Changing a minibinder against a DUF3105 domain-containing protein

The binder covered a long, largely hydrophobic helix near the N-terminus of its target, a bacterial DUF3105 domain-containing protein. It also reached the helix's polar far end and a nearby patch from the C-terminal region. All structures and outcomes here were computed, and none was measured in an experiment.

Target sequence: MKKFLWPTIIIAAVIGAWFWFSRGSENLHFDTIADQGADHVNDIAGVNYNSNPPTSGPHFPVWAKRGAYTQVLSDGYLIHSLEHGYVVISYNCDRLSAGRFIPAVFAHEGEDIATSSASPDLYHLTFTPPAGMSWLTPENPPDKVVDLPERFASAPCQALVDQLTPLLNSYQRLIIVPRPELDVAIALTAWGKIDKMDSFDEARIKAFASSFHNAGPEKTTE

Starting binder, with 64 residues and three helices: MSPIEERNRQGFDAMMRVLREQSFPLTEEHVRELRAINEEFNRTGDAMKAAADLAAVLFRAAAQ

Backbone model:
Amino acid sequence: MKKFLWPTIIIAAVIGAWFWFSRGSENLHFDTIADQGADHVNDIAGVNYNSNPPTSGPHFPVWAKRGAYTQVLSDGYLIHSLEHGYVVISYNCDRLSAGRFIPAVFAHEGEDIATSSASPDLYHLTFTPPAGMSWLTPENPPDKVVDLPERFASAPCQALVDQLTPLLNSYQRLIIVPRPELDVAIALTAWGKIDKMDSFDEARIKAFASSFHNAGPEKTTE
Amino acid sequence: MSPIEERNRQGFDAMMRVLREQSFPLTEEHVRELRAINEEFNRTGDAMKAAADLAAVLFRAAAQ
Repeated sequence: MKKFLWPTIIIAAVIGAWFWFSRGSENLHFDTIADQGADHVNDIAGVNYNSNPPTSGPHFPVWAKRGAYTQVLSDGYLIHSLEHGYVVISYNCDRLSAGRFIPAVFAHEGEDIATSSASPDLYHLTFTPPAGMSWLTPENPPDKVVDLPERFASAPCQALVDQLTPLLNSYQRLIIVPRPELDVAIALTAWGKIDKMDSFDEARIKAFASSFHNAGPEKTTE
Repeated sequence: MSPIEERNRQGFDAMMRVLREQSFPLTEEHVRELRAINEEFNRTGDAMKAAADLAAVLFRAAAQ
């Protein structure tokens, strides 16, 4: 091996190895959000969370189980799920571009106009424990407070949910939930991690979920 | 720690081990720069930027 090639060969080898151990990161996007603790509380009305959706902080003693929900869930339940290593996919169909969210086969990303009609009455801010239960499911959610905004019943919104729902086949600790006050079309959260996007991006979502699924502060073998 | 964070730590450690074993001419400042780039990758997930920034430090070190 010639002396002048030695540094180039070594650099290529070590960067290649580093990149191999980091493979899949090309699609991985996230910000790390400061940890606000993991206290169990019965009331979150006064909590000042440091992101939307929150990625940590005080939360209810009951968590939401995996699935696609058809109503808003309180952050009190969702943060507890994050603590258990869940990934939460939150969507706001009022942030979808109407002309760009025709079924996924025809749609592409991009958003020009955003509207928000979030209401404080969409959340349970005080924990009301179901008797004999320590979790919620899509089939047994909390009492619904109000209906979602009209656009959440639209064909483009149902198409988005249909694109998201198959991800439940790949990730056990996954929640898909509507969020009318979200400032983008889709947000991904895990404990202390967030990513936001304007349209469905399967590779980006899978990269986030694969990286942070089952990686919460409560350590389990699974 | 996530699986990708764990794999990244293994990759960074392997890189540093090889550079050390090959007597690559790294100063303490070069090592701090490499570590900072890897830590920024863990905050942002931008592997292409991180790879480019790592390579730039190593080429500068080799040119000294």

Along the target helix, P7, I10, I11, V14 and I15 led to the aromatic W18, F19 and F21, then to S22 and S25, with L28 and S211 beyond. A script chose the changes, which always refer to binder residues. Each variant was made from the best design so far and compared with it.

V18P was predicted to be neutral and was not kept. The binder's V18, in helix 1, had packed on target V14. Proline usually disrupts a helix, and the variant could not be placed reliably, so the tie was weak evidence that proline fits here.

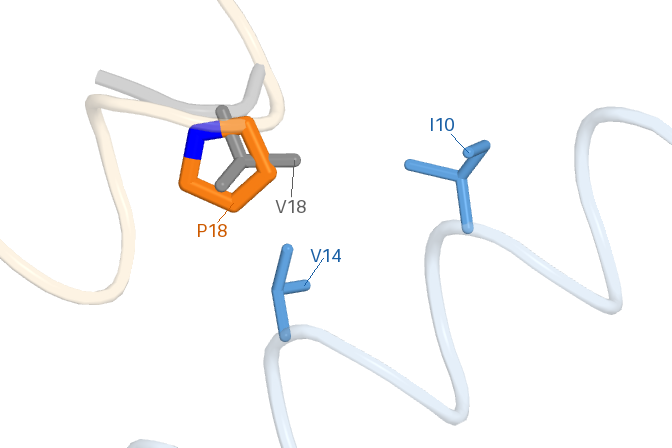
V18P laid onto the earlier pose near target I10 and V14, with the old side chain gray, the new one orange and target residues blue. Throughout, dashed lines are the polar contacts of just the one model drawn; the text counts only contacts that most of the models share.

G11M+F24I+T44L was predicted to be deleterious and was dropped. The binder's loop residue F24 had covered target P7, I10 and I11, while its G11 and T44 only grazed the target. Losing the ring may have mattered, but the binding mode was uncertain and no change could be singled out.

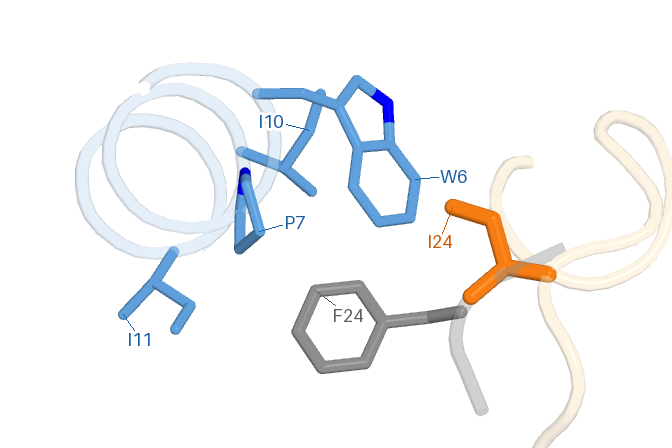
F24I laid onto the earlier pose, with target W6, P7, I10 and I11.

I4Y+A47G+A51M was expected to be a much stronger binder and became the best design so far. In helix 1, isoleucine 4 had touched target S25, L28 and S211. Tyrosine packed on L28, F30, S211 and F212, and formed a backbone-to-backbone hydrogen bond with S211. In helix 3, methionine 51 spanned target I15, W18 and F19, where alanine had reached only W18. Position 47 stayed marginal. Both larger side chains plausibly buried more hydrophobic surface, though their shares could not be separated.

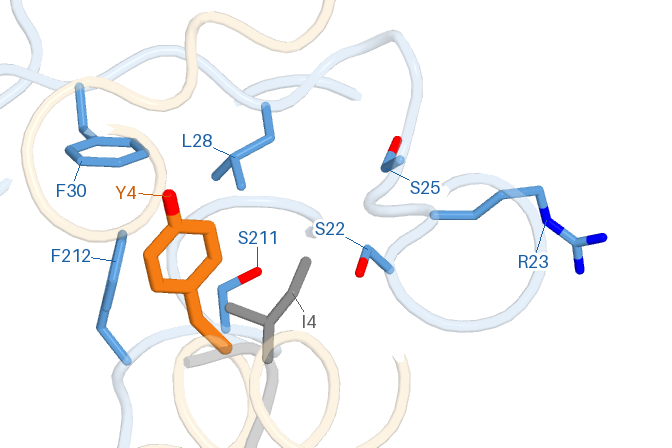
I4Y with target S25, L28, F30, S211 and F212.

G11H+M15V+L58W was predicted to be highly damaging and was discarded. The binder's M15 and L58 had rested on target V14 and I11, respectively, and its G11 lay close to target W18 and F21. No trustworthy complex emerged, leaving crowding by the new rings as only one possible cause.

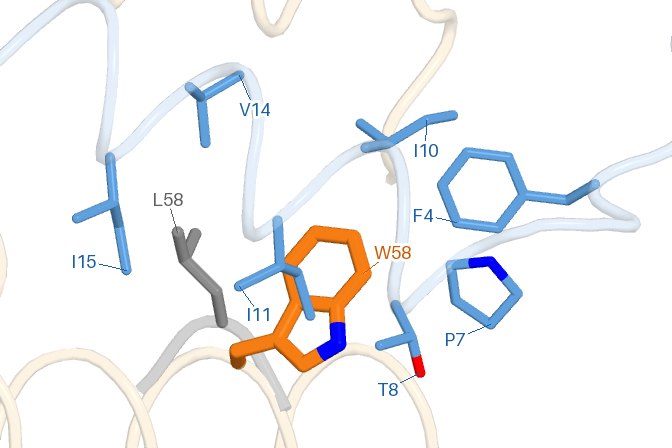
L58W laid onto the earlier pose, with target P7, I11, V14 and I15.

G47R+L54F+A55M, all in helix 3, was predicted to be strongly beneficial and became the best design so far. Glycine 47 had hardly reached the target. Arginine lay along target F19, S22 and S25, hydrogen bonding to the backbone of F19 and S22 and to the S22 side chain. Its long stem and polar tip seemed suited to this boundary between oily and polar surface. Phenylalanine 54 kept leucine's contacts with target I15 and W18, and methionine 55 packed on I15, which alanine had only brushed. The credit belonged to the set.

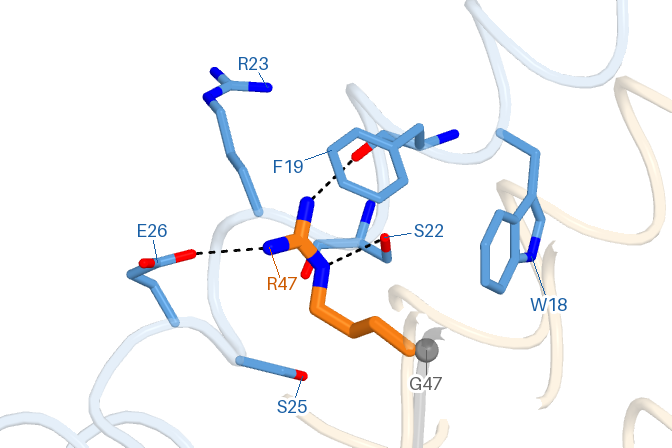
G47R with target F19, S22 and S25.

G11A+A50I+F54W was predicted to be tolerated, without gain, and was not adopted. Alanine 11 packed on target W18 and F21, isoleucine 50 stayed on W18, and tryptophan 54 kept W18 while trading I15 for V14. The binder's R7 lost its hold on target G24, so gains and losses may have cancelled.

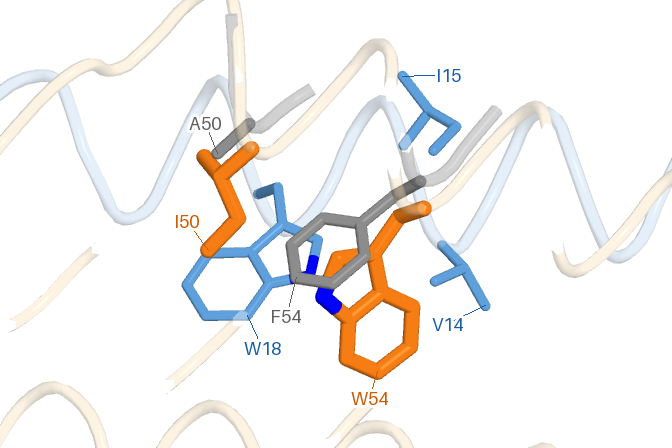
F54W and A50I with target V14, I15 and W18.

S2Y+P3R+V18T was expected to be a far weaker binder and was set aside. The binder's S2 and P3 had lain against the target's C-terminal patch, including S211, F212, H213 and A215, and its V18 against target V14. Without a dependable model of the complex, the cause remained open.

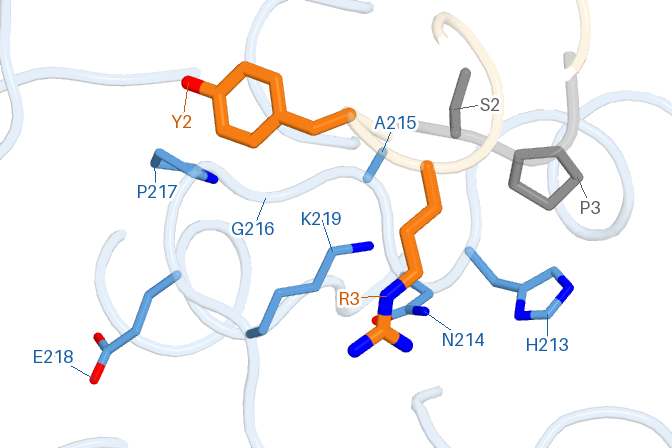
P3R and S2Y laid onto the earlier pose, with target H213, N214 and A215.

Y4R was predicted to be severely deleterious and was not kept. Arginine touched only target S25, giving up tyrosine's packing on L28, F30, S211 and F212 and the backbone hydrogen bond. The binder's P3 also left target S211. A flexible, charged side chain was apparently a poor substitute for a ring in this mostly hydrophobic patch.

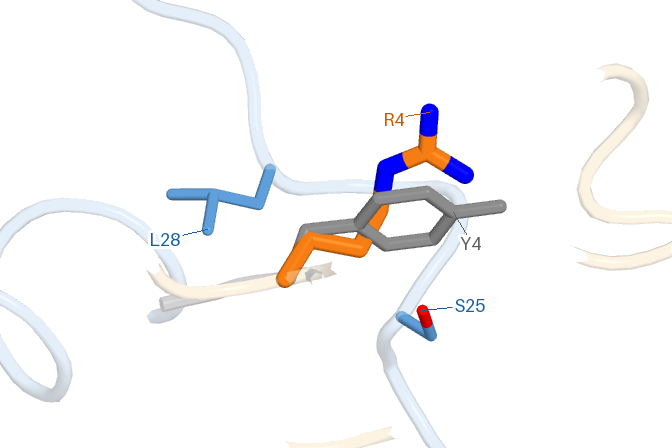
Y4R with target S25 and L28, the old binder laid onto the new pose.

F24H was expected to be a much weaker binder and was dropped. Phenylalanine had sat against target W6, P7, I10 and I11, whereas the histidine variant found no convincing placement. Histidine is aromatic but smaller and more polar, which suggested that this end of the target helix called for a broad, nonpolar face.

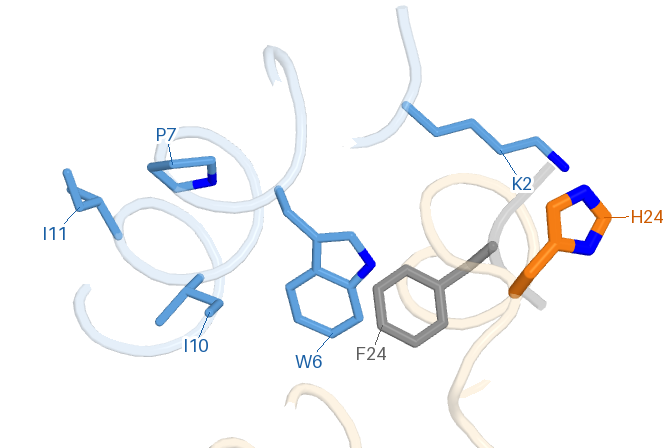
F24H with target W6, P7, I10 and I11.

Q22M, in helix 1, was predicted to be damaging and was passed over. Methionine packed on target I10 just as glutamine had, so the local contacts did not explain the result. Farther away, the binder's R7 lost hydrogen bonds to target G24 and S25, and its R47 lost the one to the target's S22 backbone.

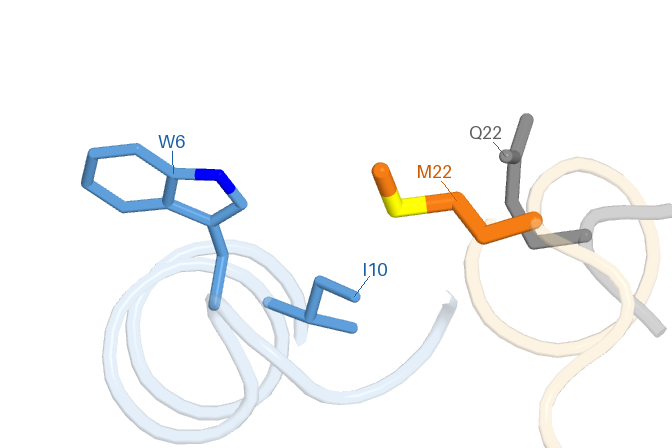
Q22M with target W6 and I10.

M51I was predicted to be strongly deleterious and was discarded. Isoleucine retained methionine's contacts with target I15 and F19 and even added W18. However, the binder's F41 and R47 lost packing and a hydrogen bond, respectively, at target S22. A side chain branched near the backbone may have seated helix 3 less well than flexible methionine did.

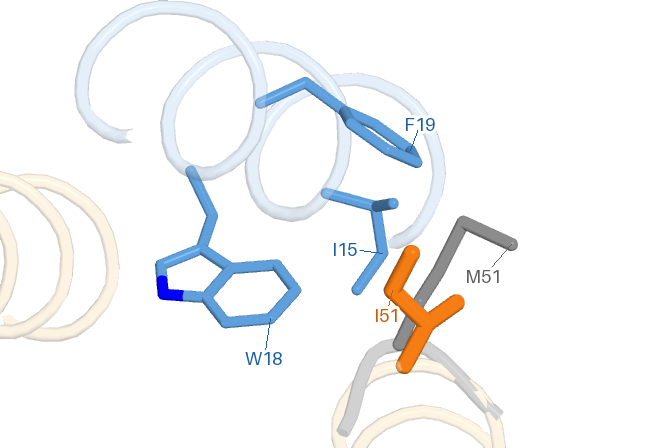
M51I with target I15, W18 and F19.

S23F+R47Q+M51L was predicted to be very damaging and went no further. The binder's S23, in a loop, had only skimmed target W6, but the other changes shortened the side chains reaching target I15, F19 and S22. That loss of reach was a plausible cause, although the variant's position on the target was unresolved.

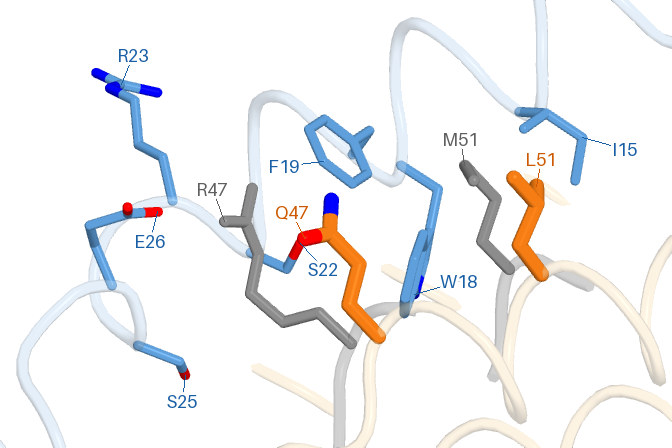
R47Q and M51L laid onto the earlier pose, with target I15, F19, S22 and S25.

F41Y+R47Y+F54L was expected to be a weaker binder and was not retained. Tyrosine 47 kept the packing on target F19 but none of arginine's hydrogen bonds. Tyrosine 41, in helix 2, held target W18 but lost S22, while leucine 54 still met I15 and W18. The clearest loss was around target S22, though no change was isolated.

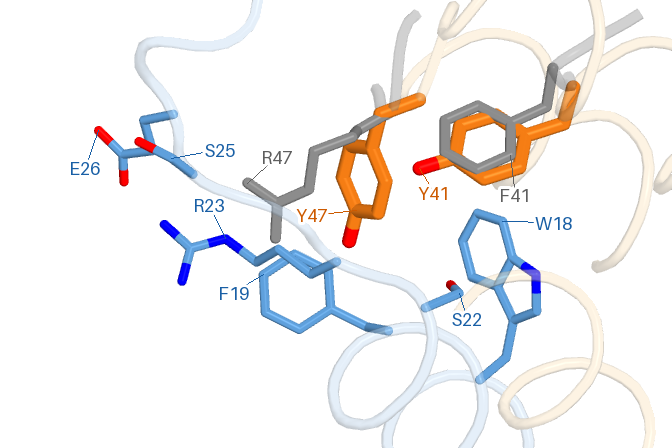
R47Y and F41Y with target W18, F19 and S22.

Y4Q was predicted to be highly deleterious and was dropped. The binder shifted, and glutamine hydrogen bonded to target S25 and the R23 backbone instead of packing on L28, F30, S211 and F212. The binder's R7 also came near the like-charged target R23. As with arginine at position 4, polar contacts seemed unable to replace the ring's packing.

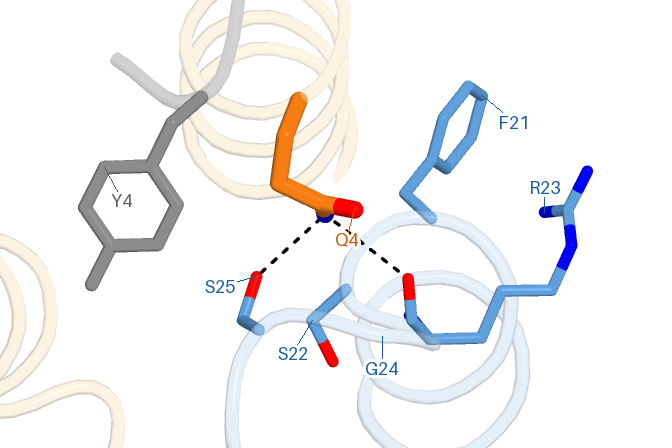
Y4Q with target R23, G24 and S25, the old binder laid onto the new pose.

A14Y was predicted to be advantageous and became the best design so far. Alanine, in helix 1, had scarcely reached target F21, whereas tyrosine packed on both A17 and F21. The other contacts held, so the gain probably came from covering more hydrophobic surface.

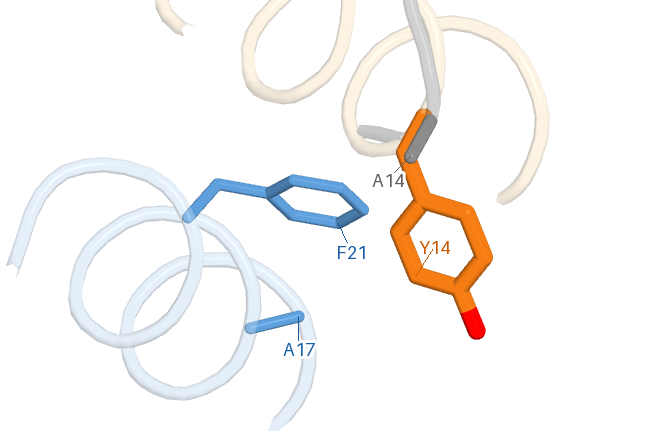
A14Y with target A17 and F21.

Q10H+L19F+R47K was expected to be a far weaker binder and was set aside. The binder settled in a different pose. Position 10 lost its contact with target F21, and position 19 moved from target V14 to A13. Lysine 47 hydrogen bonded to target S22 but lacked arginine's backbone bonds. Charge alone may not have sufficed there, but the other changes blurred that inference.

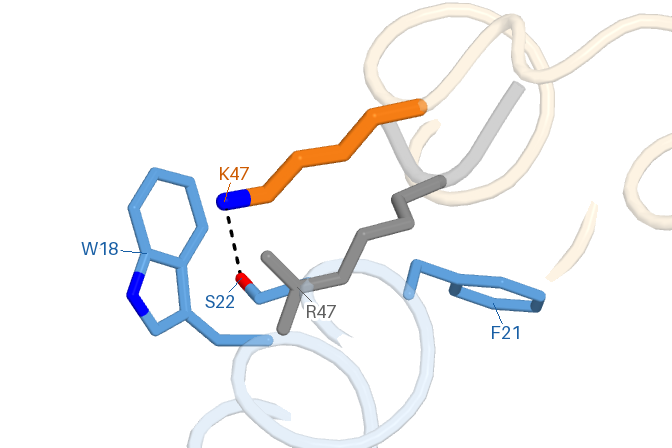
R47K with target W18, F21 and S22, the old binder laid onto the new pose.

F54I was predicted to be severely damaging and was not kept. Phenylalanine had packed on target W18, while isoleucine only grazed V14 and F21. Leucine and tryptophan had both reached W18 in earlier variants, so isoleucine's shape seemed a likelier problem than its lack of a ring.

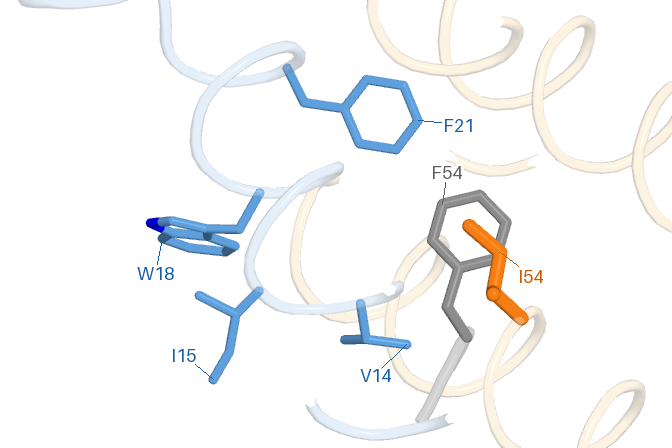
F54I with target V14, I15, W18 and F21.

R7I+M51W+L58M was predicted to be strongly deleterious and was discarded. It removed the binder arginine that hydrogen bonded to target G24, S25 and S211, enlarged the residue facing target I15 and F19, and altered the one on target I11. No credible arrangement was found, so lost bonds and crowding both remained possible explanations.

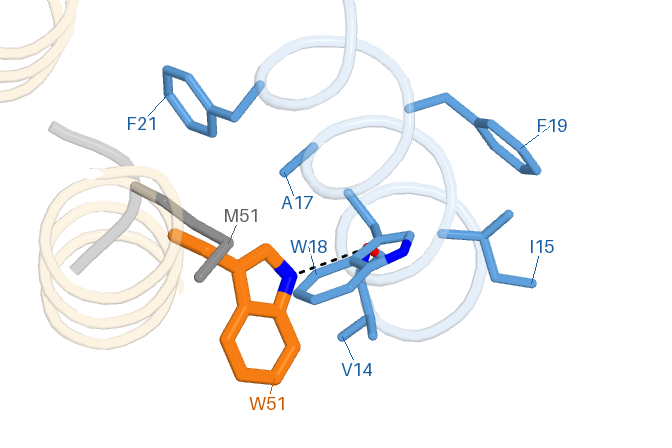
M51W with target I15, W18 and F19.

The best design overall carried I4Y+A14Y+A47R+A51M+L54F+A55M relative to the start. It was expected to be a much stronger binder, and its interface was modelled with confidence.

Final sequence: MSPYEERNRQGFDYMMRVLREQSFPLTEEHVRELRAINEEFNRTGDRMKAMADFMAVLFRAAAQ

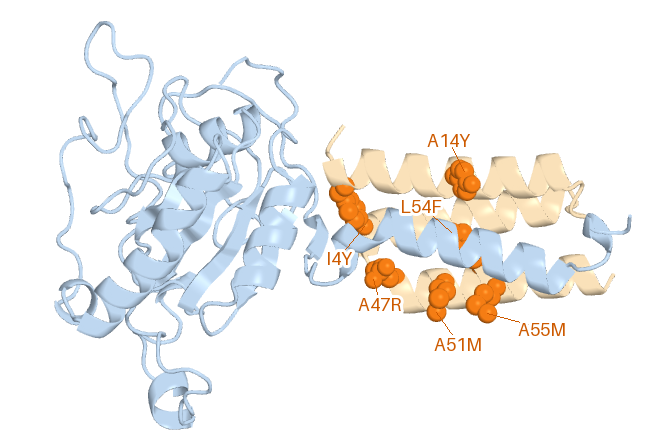
The final complex, with the target pale blue, the binder pale orange and side chains that differ from the start as orange spheres.

The predictions favored broad hydrophobic coverage along the target helix, with an anchor at each end: binder F24 on target P7, I10 and I11, and binder Y4 on target L28, F30, S211 and F212. Between them, they favored tyrosine at binder position 14 against target A17 and F21, flexible methionine at 51 against target I15 and F19, and phenylalanine at 54 against target W18.

Where the target turned polar, the favored designs had arginine at binder positions 47 and 7, hydrogen bonding around target S22, G24, S25 and S211. These arginines, like methionine 55 on target I15, were never tested alone. The clearest things to avoid, by these predictions, were arginine or glutamine at binder position 4, histidine at 24, isoleucine at 51 or 54 and, less severely, methionine at 22.